# Side-chain swaps in a nanobody against a YlxR domain-containing protein

The target was a YlxR domain-containing protein from Corynebacterium.

Target sequence: MHRQGSTPVRKRTCIATRTRCSDTRMLRVVLRQDGASQDGSSKKEAVIIPDPSRSLPGRGAWIIPTAENFERARQRRAFERALRVSGKADTRQIGEYIESLESGSVTAT

Starting nanobody, numbered sequentially rather than by an antibody scheme: QLQLVESGGGLVQAGGSMRLSCAASRNILDYIMGWHRQAPGKQRELVAKIALDTTKYADSVKGRFTISRDNTKNTVYLQMNSLKVEDTAVYYCAAGNPFKKETYWGQGTQVTVSS

This is the structural model for those sequences.
Amino acid sequence: MHRQGSTPVRKRTCIATRTRCSDTRMLRVVLRQDGASQDGSSKKEAVIIPDPSRSLPGRGAWIIPTAENFERARQRRAFERALRVSGKADTRQIGEYIESLESGSVTAT
Amino acid sequence: QLQLVESGGGLVQAGGSMRLSCAASRNILDYIMGWHRQAPGKQRELVAKIALDTTKYADSVKGRFTISRDNTKNTVYLQMNSLKVEDTAVYYCAAGNPFKKETYWGQGTQVTVSS
């Protein structure tokens, strides 16, 4: 059945749990798009950033945003595999976002 | 940079309902949005917060209060039902941006629950 004007239920695989679920409860993460390097260096560490508004360009990966899932994904290099990064990426901003979701305030630490 | 304006507070009888609104000056999609309250002589405490359709509530308000947001209006709501005198406080809207390590606060709206 095909319906124009309705949004189908989107399901994504969480990179930490390998389970499919509705993406409405998941954090999209992306590689930060680098501008042209002005010093000629292409060896900048890849940075993976949260995209809670789902507005950033590029390949996305999806994670159910819990501290357990973040640590699991980090230890298993799941962010790097899903985003096709060679080498280790900087995931600190993902960790900070997830901490903010679990804290007892809306403040960023 | 981000401005938050609360409305909807006032006087209500115990057992009653009230809805607070928080209008933001720009889109709120990247923010963790929440409501805090401060009763006289007490420390400010989290009441509810929302991000990525995930909500969290203080134990004292679970089942009675509901946070929601309308991203097209850049507005966050707190629906308060079954109000008790101990819910009397100034209620503050807050927005957290974990990437910039900044928190924005509204000026607060008074909620008074009379017995």
């Amino acid at each position: 059945m095909h319906r124009q004007g309705s949004t189908p239920v989107r399901k994504r695989t969480c990179i930490a749990t390998r389970t499919r679920c509705s993406d409405t409860r998941m954090l999209r993460v992306v590689l930060r798009q680098d501008g042209a390097s002005q010093d000629g260096s292409s060896k900048k560490e890849a940075v993976i950033i949260p995209d809670p508004s789902r507005s950033l360009p590029g390949r996305g990966a999806w994670i159910i945003p819990t501290a357990e899932n973040f640590e699991r994904a980090r230890q298993r290099r799941a962010f790097e595999r899903a985003l096709r990064v060679s080498g280790k990426a900087d995931t600190r901003q993902i960790g900070e976002y997830i901490e903010s979701l679990e804290s007892g305030s809306v403040t960023a630490t | 940079q981000l401005q938050l304006v609360e409305s909807g507070g006032g006087l209500v009888q115990a057992g009653g309902s009230m809805r607070l609104s928080c209008a933001a000056s720009r889109n709120i999609l990247d923010y963790i949005m929440g409501w805090h309250r401060q009763a006289p002589g007490k420390q400010r405490e989290l009441v509810a917060k929302i991000a990525l359709d995930t909500t969290k509530y203080a134990d004292s308000v679970k089942g009675r209060f509901t946070i929601s947001r309308d991203n097209t209006k850049n507005t966050v709501y707190l629906q308060m039902n079954s109000l008790k005198v101990e819910d009397t406080a100034v209620y503050y809207c807050a927005a957290g941006n974990p990437f910039k390590k900044e928190t924005y606060w509204g000026q607060g709206t008074q909620v008074t629950v009379s017995s």

All structures and binding outcomes described here were predicted by computation, and none came from an assay.

## Candidate 1: Leu29 to Trp

For the Leu29 to Trp variant, the predicted binding affinity declined sharply. In the starting design, this CDR1 leucine rested against the target's Ser53. With tryptophan, the nanobody could not be placed reliably on the target, possibly because the broad, rigid ring did not fit beside that loop. The starting design remained the incumbent, the best design so far and the basis for the next swap.

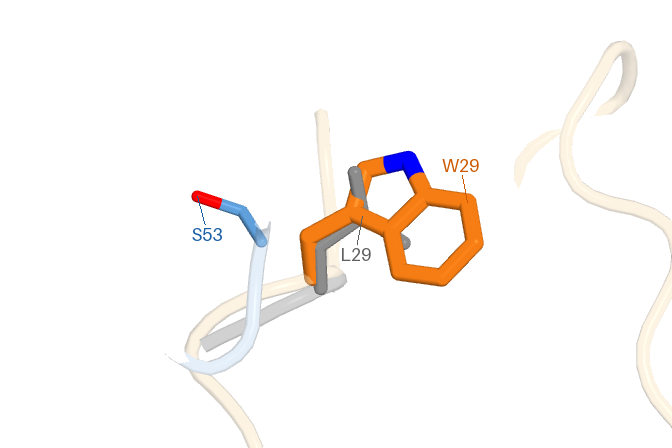
Leu29 to Trp, with the old side chain in gray, the new one in orange and the target's Ser53 in blue. Each close-up shows one of several predicted models, with close polar atoms joined by dashes; some don't hold up in repeat predictions, and the text doesn't count them.

## Candidate 2: Lys49 to Tyr

The Lys49 to Tyr variant's predicted affinity for the target decreased greatly. The CDR2 lysine had hydrogen-bonded to the target's backbone at Ser100, Leu101, Ser103 and Ser105 while lying against Leu101 and Val106. A flexible, positively charged side chain suits the exposed carbonyls at the end of a helix, and tyrosine probably could not fill that role. No dependable binding geometry emerged, and the lysine stayed.

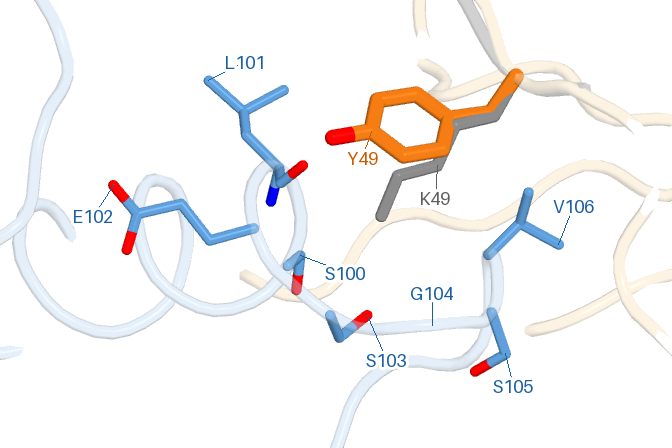
Lys49 to Tyr, with the variant laid onto the earlier design's pose beside target residues Ser100 through Val106.

## Candidate 3: Thr54 to Ile

When Thr54 to Ile was introduced, the predicted verdict for binding was a large improvement. Threonine at this CDR2 position had made no lasting contact, whereas isoleucine settled against the target's Arg25 and Pro65. A proline ring and the hydrocarbon stem of an arginine both offer nonpolar surface, which the larger, more hydrophobic residue plausibly covered. This candidate became the incumbent.

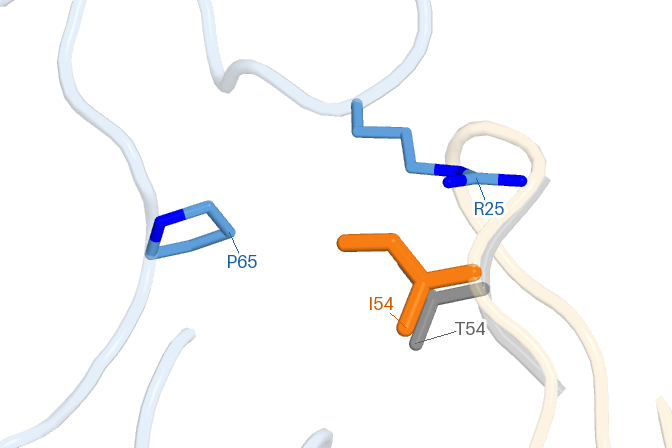
Thr54 to Ile, shown with the target's Arg25 and Pro65.

## Candidate 4: Asp30 to Asn

Predicted affinity for the Asp30 to Asn variant stayed about the same. The CDR1 aspartate had touched the target's Pro52 and hydrogen-bonded to both the backbone and side chain of Ser53. Asparagine lost the proline contact but preserved the hydrogen bonds, suggesting that polar geometry mattered more here than negative charge. The incumbent kept Asp30.

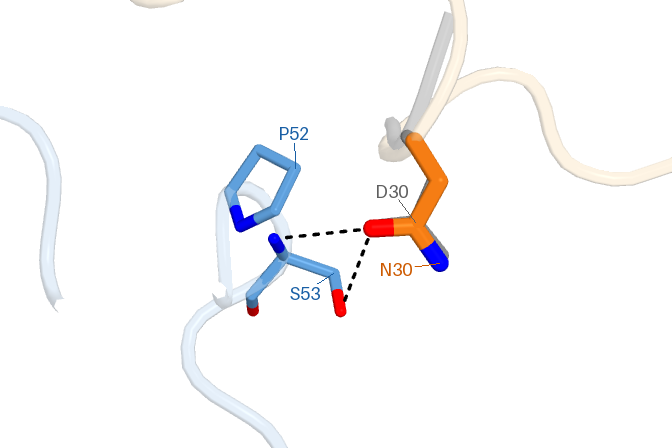
Asp30 to Asn beside the target's Pro52 and Ser53.

## Candidate 5: Phe99 to Glu

For the Phe99 to Glu variant, the computed binding affinity held roughly steady. In CDR3, phenylalanine had lain against the target's Ile49, Pro50 and Gln93, and glutamate still reached Pro50 and Gln93. Since a charged side chain could stand in for it, the aromatic ring apparently contributed little overall. The swap was not carried forward.

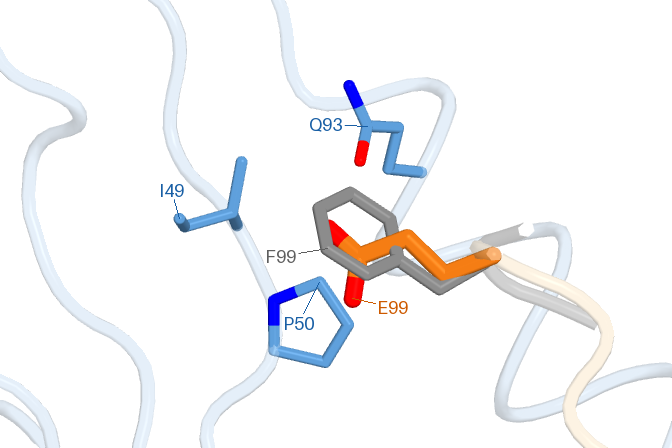
Phe99 to Glu, shown with the target's Ile49, Pro50 and Gln93.

## Candidate 6: Ile54 to Gln

The Ile54 to Gln variant's modelled affinity for the target decreased steeply. Isoleucine had covered the target's Arg25 and Pro65, but the glutamine variant gave no trustworthy complex. With both threonine and glutamine faring much worse than isoleucine, this CDR2 site appeared to prefer a nonpolar side chain. Ile54 was retained.

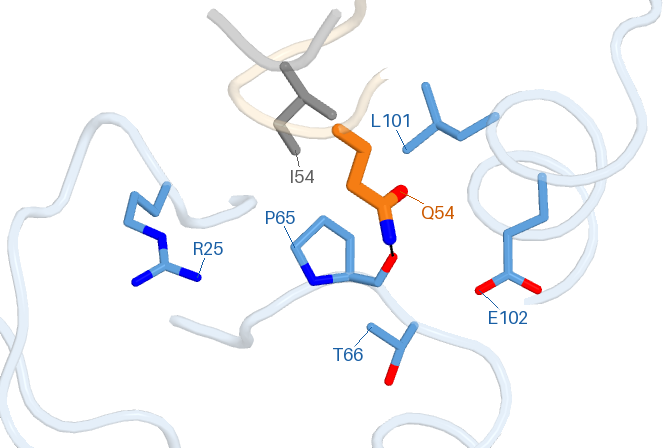
Ile54 to Gln among the target's Arg25, Pro65, Thr66, Leu101 and Glu102.

## Candidate 7: Leu52 to Gln

When Leu52 to Gln was introduced, binding was predicted to be impaired. The CDR2 leucine had nestled against the target's Leu27 and Pro52. Glutamine stayed on Pro52 and hydrogen-bonded to its backbone, but lost Leu27. The binder's Asp30 also lost its contact with the target's Pro52 and its bond to the Ser53 backbone. The new hydrogen bond seemingly could not repay these losses, and the incumbent stood.

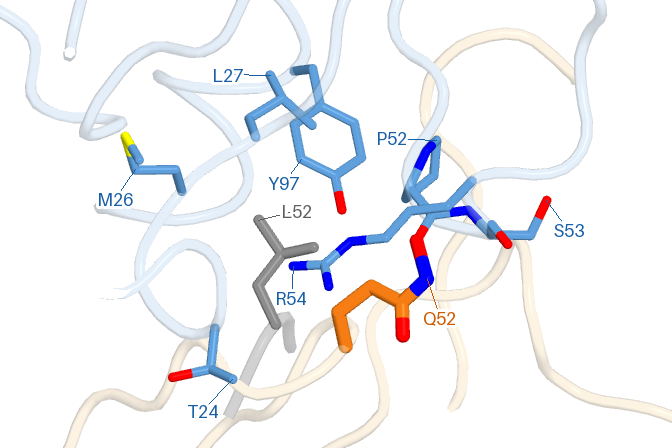
Leu52 to Gln, with target residues including Leu27, Pro52 and Ser53.

## Candidate 8: Phe99 to Pro

Predicted affinity for the Phe99 to Pro variant went up. Proline kept the contact with the target's Gln93 and exchanged Ile49 and Pro50 for Tyr97. Its compact ring may have suited this helix face or stiffened CDR3.

The gain came despite losses elsewhere: the binder's Asp30 left the target's Pro52, and its Lys49 and Lys56 lost hydrogen bonds to the target's Ser103 side chain and Glu102 backbone, respectively. This candidate, carrying Ile54 and Pro99, became the incumbent.

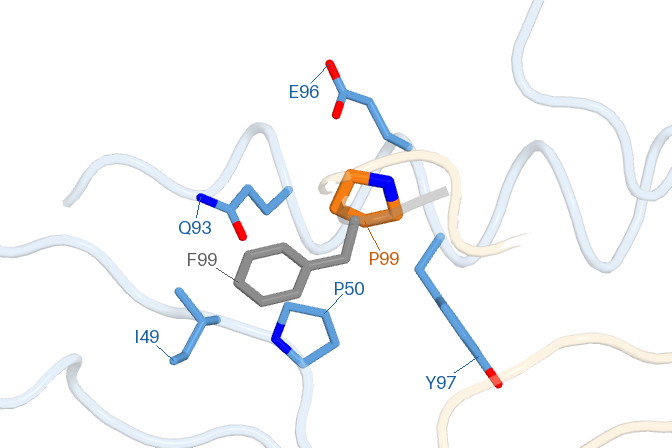
Phe99 to Pro beside the target's Ile49, Pro50, Gln93, Glu96 and Tyr97.

## Candidate 9: Leu29 to Arg

For the Leu29 to Arg variant, the predicted binding affinity declined. Arginine lay against the target's Ser53 just as leucine had, so the contacts did not explain the drop. A long, charged side chain may have supported the shape of CDR1 less well. The swap was set aside.

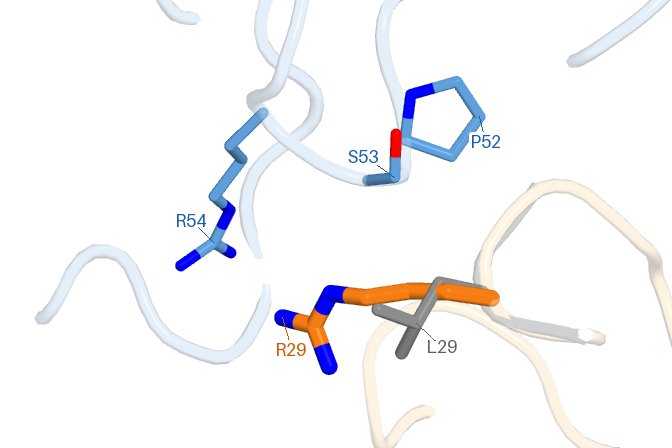
Leu29 to Arg, shown with the target's Pro52, Ser53 and Arg54.

## Candidate 10: Lys101 to Ser

The Lys101 to Ser variant's computed affinity for the target was essentially maintained. The CDR3 lysine had formed a salt bridge with the target's Glu96, while serine found no steady partner. The binder's Ile32 also parted from the target's Val106, and its Lys49 from the target's Leu101. The salt bridge was perhaps worth little, as is common when water competes for the charges. The incumbent was unchanged.

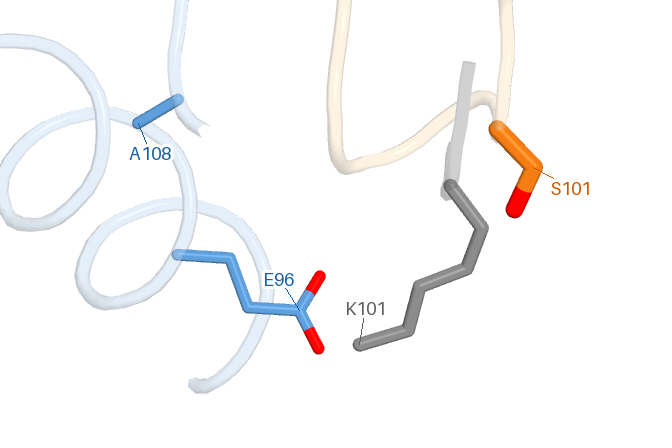
Lys101 to Ser, shown with the target's Glu96 and Ala108.

## Candidate 11: Gly96 to Tyr

When Gly96 to Tyr was introduced, the predicted verdict for binding was little change. The CDR3 glycine had only grazed the target's Val106, whereas tyrosine leaned on Ser100. The binder's Pro98 gained contact with the target's Tyr97, but its Ile32 and Pro99 lost the target's Val106 and Gln93, respectively. Gains and losses may have cancelled, and tyrosine was not adopted.

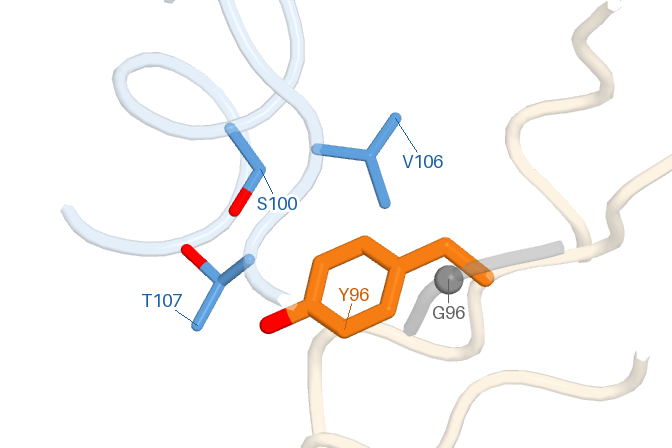
Gly96 to Tyr beside the target's Ser100, Val106 and Thr107.

## Candidate 12: Leu52 to Val

Predicted affinity for the Leu52 to Val variant went down sharply. In the incumbent, leucine reached the target's Leu27, Pro52 and Tyr97, but valine met only Thr24. The binder's Lys56 gained contact with the target's Glu102, while its Ile32 lost the target's Val106 and its Lys49 lost the bond to the target's Leu101 backbone. Although hydrophobic, valine was probably too short to fill leucine's place. Leu52 stayed.

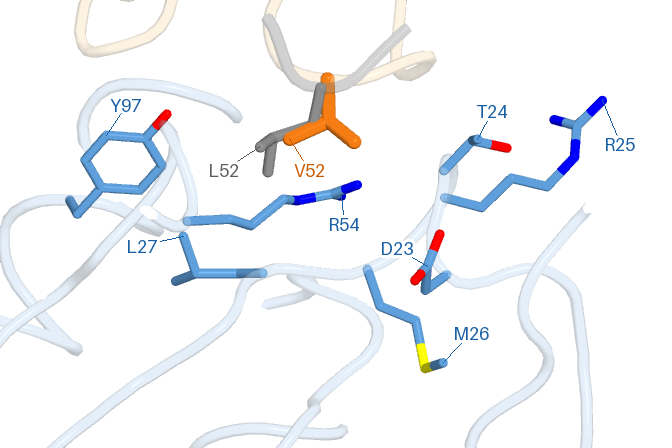
Leu52 to Val, with target residues including Thr24, Leu27 and Tyr97.

## Candidate 13: Ile32 to Met

For the Ile32 to Met variant, the modelled binding affinity declined. The CDR1 isoleucine had sat against the target's Tyr97, Ser100, Leu101 and Val106, and methionine kept all but Val106. Other candidates had lost that contact without penalty, so the cost more likely came from replacing a compact, branched side chain with a flexible one. The incumbent kept Ile32.

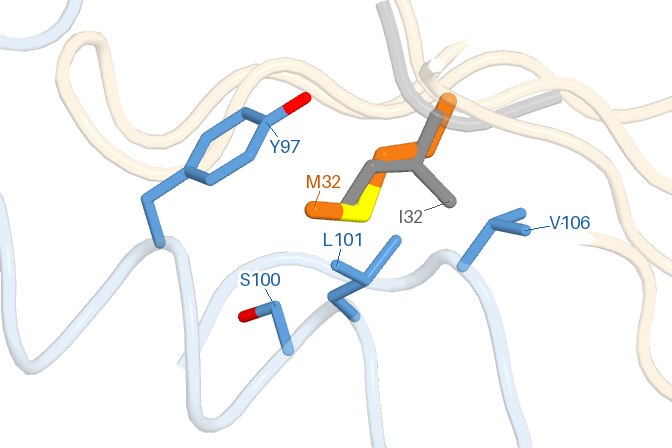
Ile32 to Met among the target's Tyr97, Ser100, Leu101 and Val106.

## Candidate 14: Leu29 to Val

The Leu29 to Val variant's predicted affinity for the target decreased greatly. Valine still touched the target's Ser53, and the binder's Asp30 no longer sat close to the like charge of the target's Asp51, so the contacts did not account for the loss. Together with tryptophan and arginine, valine suggested that CDR1 depended on leucine's particular shape. The swap was dropped.

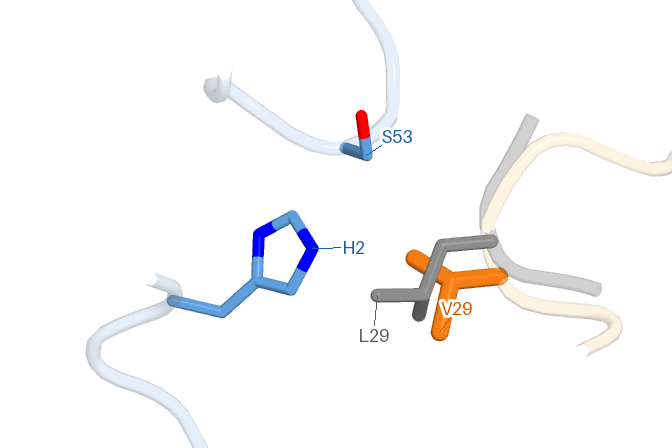
Leu29 to Val, shown with the target's His2 and Ser53.

## Candidate 15: Leu52 to Asp

When Leu52 to Asp was introduced, the computed verdict for binding was severe impairment. Leucine had occupied the largely nonpolar patch formed by the target's Leu27, Pro52 and Tyr97. With aspartate, the nanobody's position on the target became uncertain. Burying a short, charged group there would probably cost its hydration with little in return. The incumbent stood.

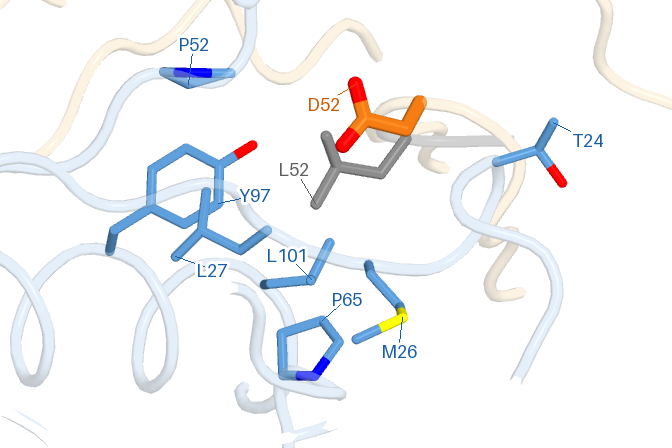
Leu52 to Asp, with the variant laid onto the earlier design's pose near target residues including Leu27, Pro52 and Tyr97.

## Candidate 16: Ala95 to Val

Predicted affinity for the Ala95 to Val variant went down. Both side chains at this CDR3 position merely brushed the target's Val106, and the binder's Lys56 gained a hydrogen bond to the target's Glu102 backbone. These contacts left the decline unexplained, although the added bulk might have strained the base of the loop. Ala95 was retained.

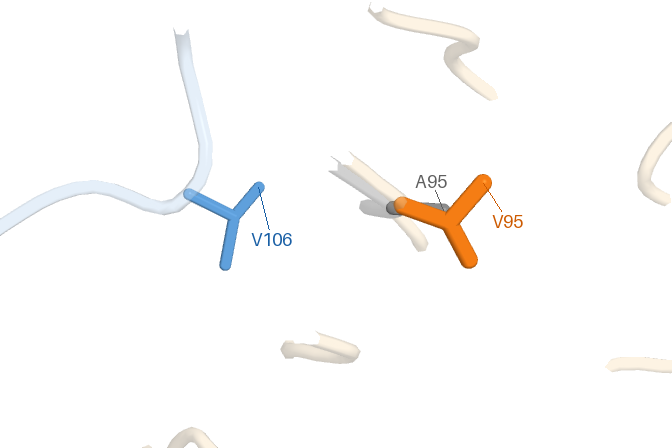
Ala95 to Val beside the target's Val106.

## Candidate 17: Gly96 to Asn

For the Gly96 to Asn variant, the predicted binding affinity improved. Where glycine had scarcely reached the target's Val106, asparagine formed a hydrogen bond to Ser100. A modest polar side chain plausibly suited that serine, and replacing glycine may also have steadied CDR3. The binder's Ile32 lost contact with the target's Val106, and its Lys49 lost the bond to the target's Leu101 backbone. This candidate nevertheless became the incumbent.

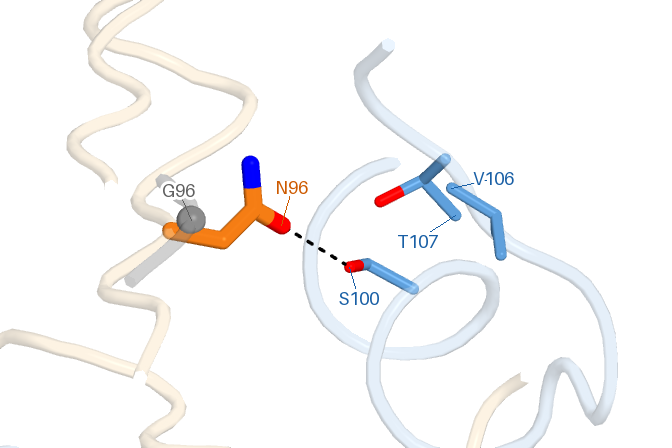
Gly96 to Asn, shown with the target's Ser100, Val106 and Thr107.

## Candidate 18: Asn96 to His

The Asn96 to His variant's modelled affinity for the target was roughly maintained. Histidine gave up the hydrogen bond to the target's Ser100 and only skimmed that residue, so the bond alone was unlikely to explain asparagine's advantage over glycine. Simply replacing glycine was not enough either, since tyrosine had brought no gain. A medium-sized polar residue may have been what mattered. The incumbent kept Asn96.

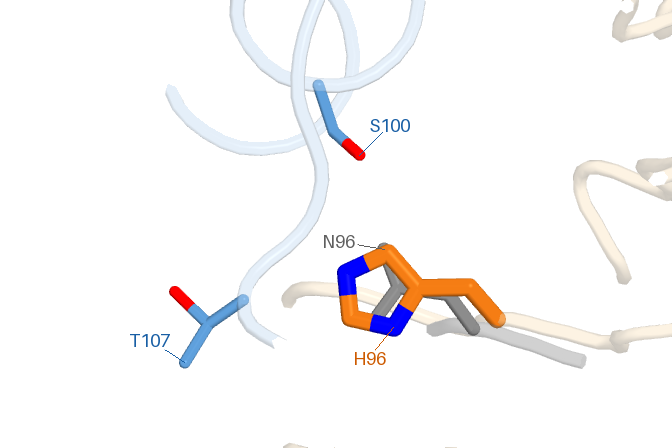
Asn96 to His beside the target's Ser100 and Thr107.

## Thr54 to Ile, Gly96 to Asn and Phe99 to Pro together

Candidate 17, carrying these three swaps, was the best design overall. Its interface was modelled with confidence, and its predicted binding was far better than that of the starting nanobody.

Final sequence: QLQLVESGGGLVQAGGSMRLSCAASRNILDYIMGWHRQAPGKQRELVAKIALDITKYADSVKGRFTISRDNTKNTVYLQMNSLKVEDTAVYYCAANNPPKKETYWGQGTQVTVSS

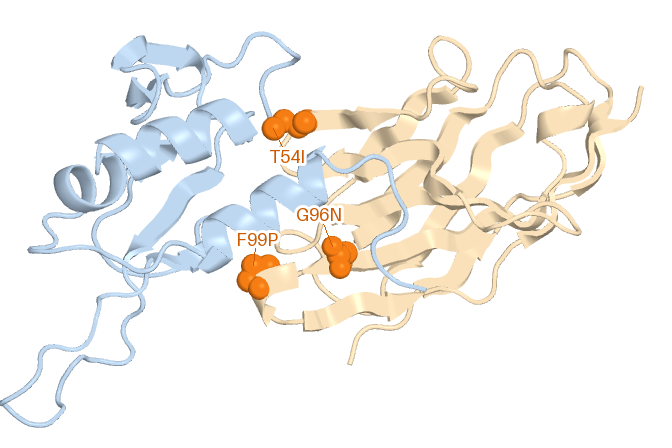
The whole final complex, with the target in pale blue, the binder in pale orange and the changed side chains Ile54, Asn96 and Pro99 as orange spheres.

## What this target wanted from a binder

The predictions favored well-fitted hydrophobic side chains in CDR2: Leu52 against the target's Leu27 and Pro52, and Ile54 against its Arg25 and Pro65. Nearby, the binder's Lys49 bonded to the backbone where the target's helix ended, though tyrosine was the only alternative tried.

In CDR1, the predictions favored Leu29 beside the target's Ser53 and the branched Ile32 on the target's helix, while position 30 accepted either aspartate or asparagine as a hydrogen-bonding partner. In CDR3, they favored a small residue at 95, asparagine or histidine at 96, and proline at 99. Neither an aromatic ring at 99 nor a salt bridge from 101 appeared necessary.

The binder swaps to avoid, by these predictions, were polar or charged residues at 52, polar residues at 54, tyrosine at 49, and tryptophan or arginine at 29. Even swaps that stayed nonpolar, such as valine at 29, 52 or 95 and methionine at 32, lowered predicted affinity, suggesting that these sites needed a particular size and shape as well as hydrophobic character.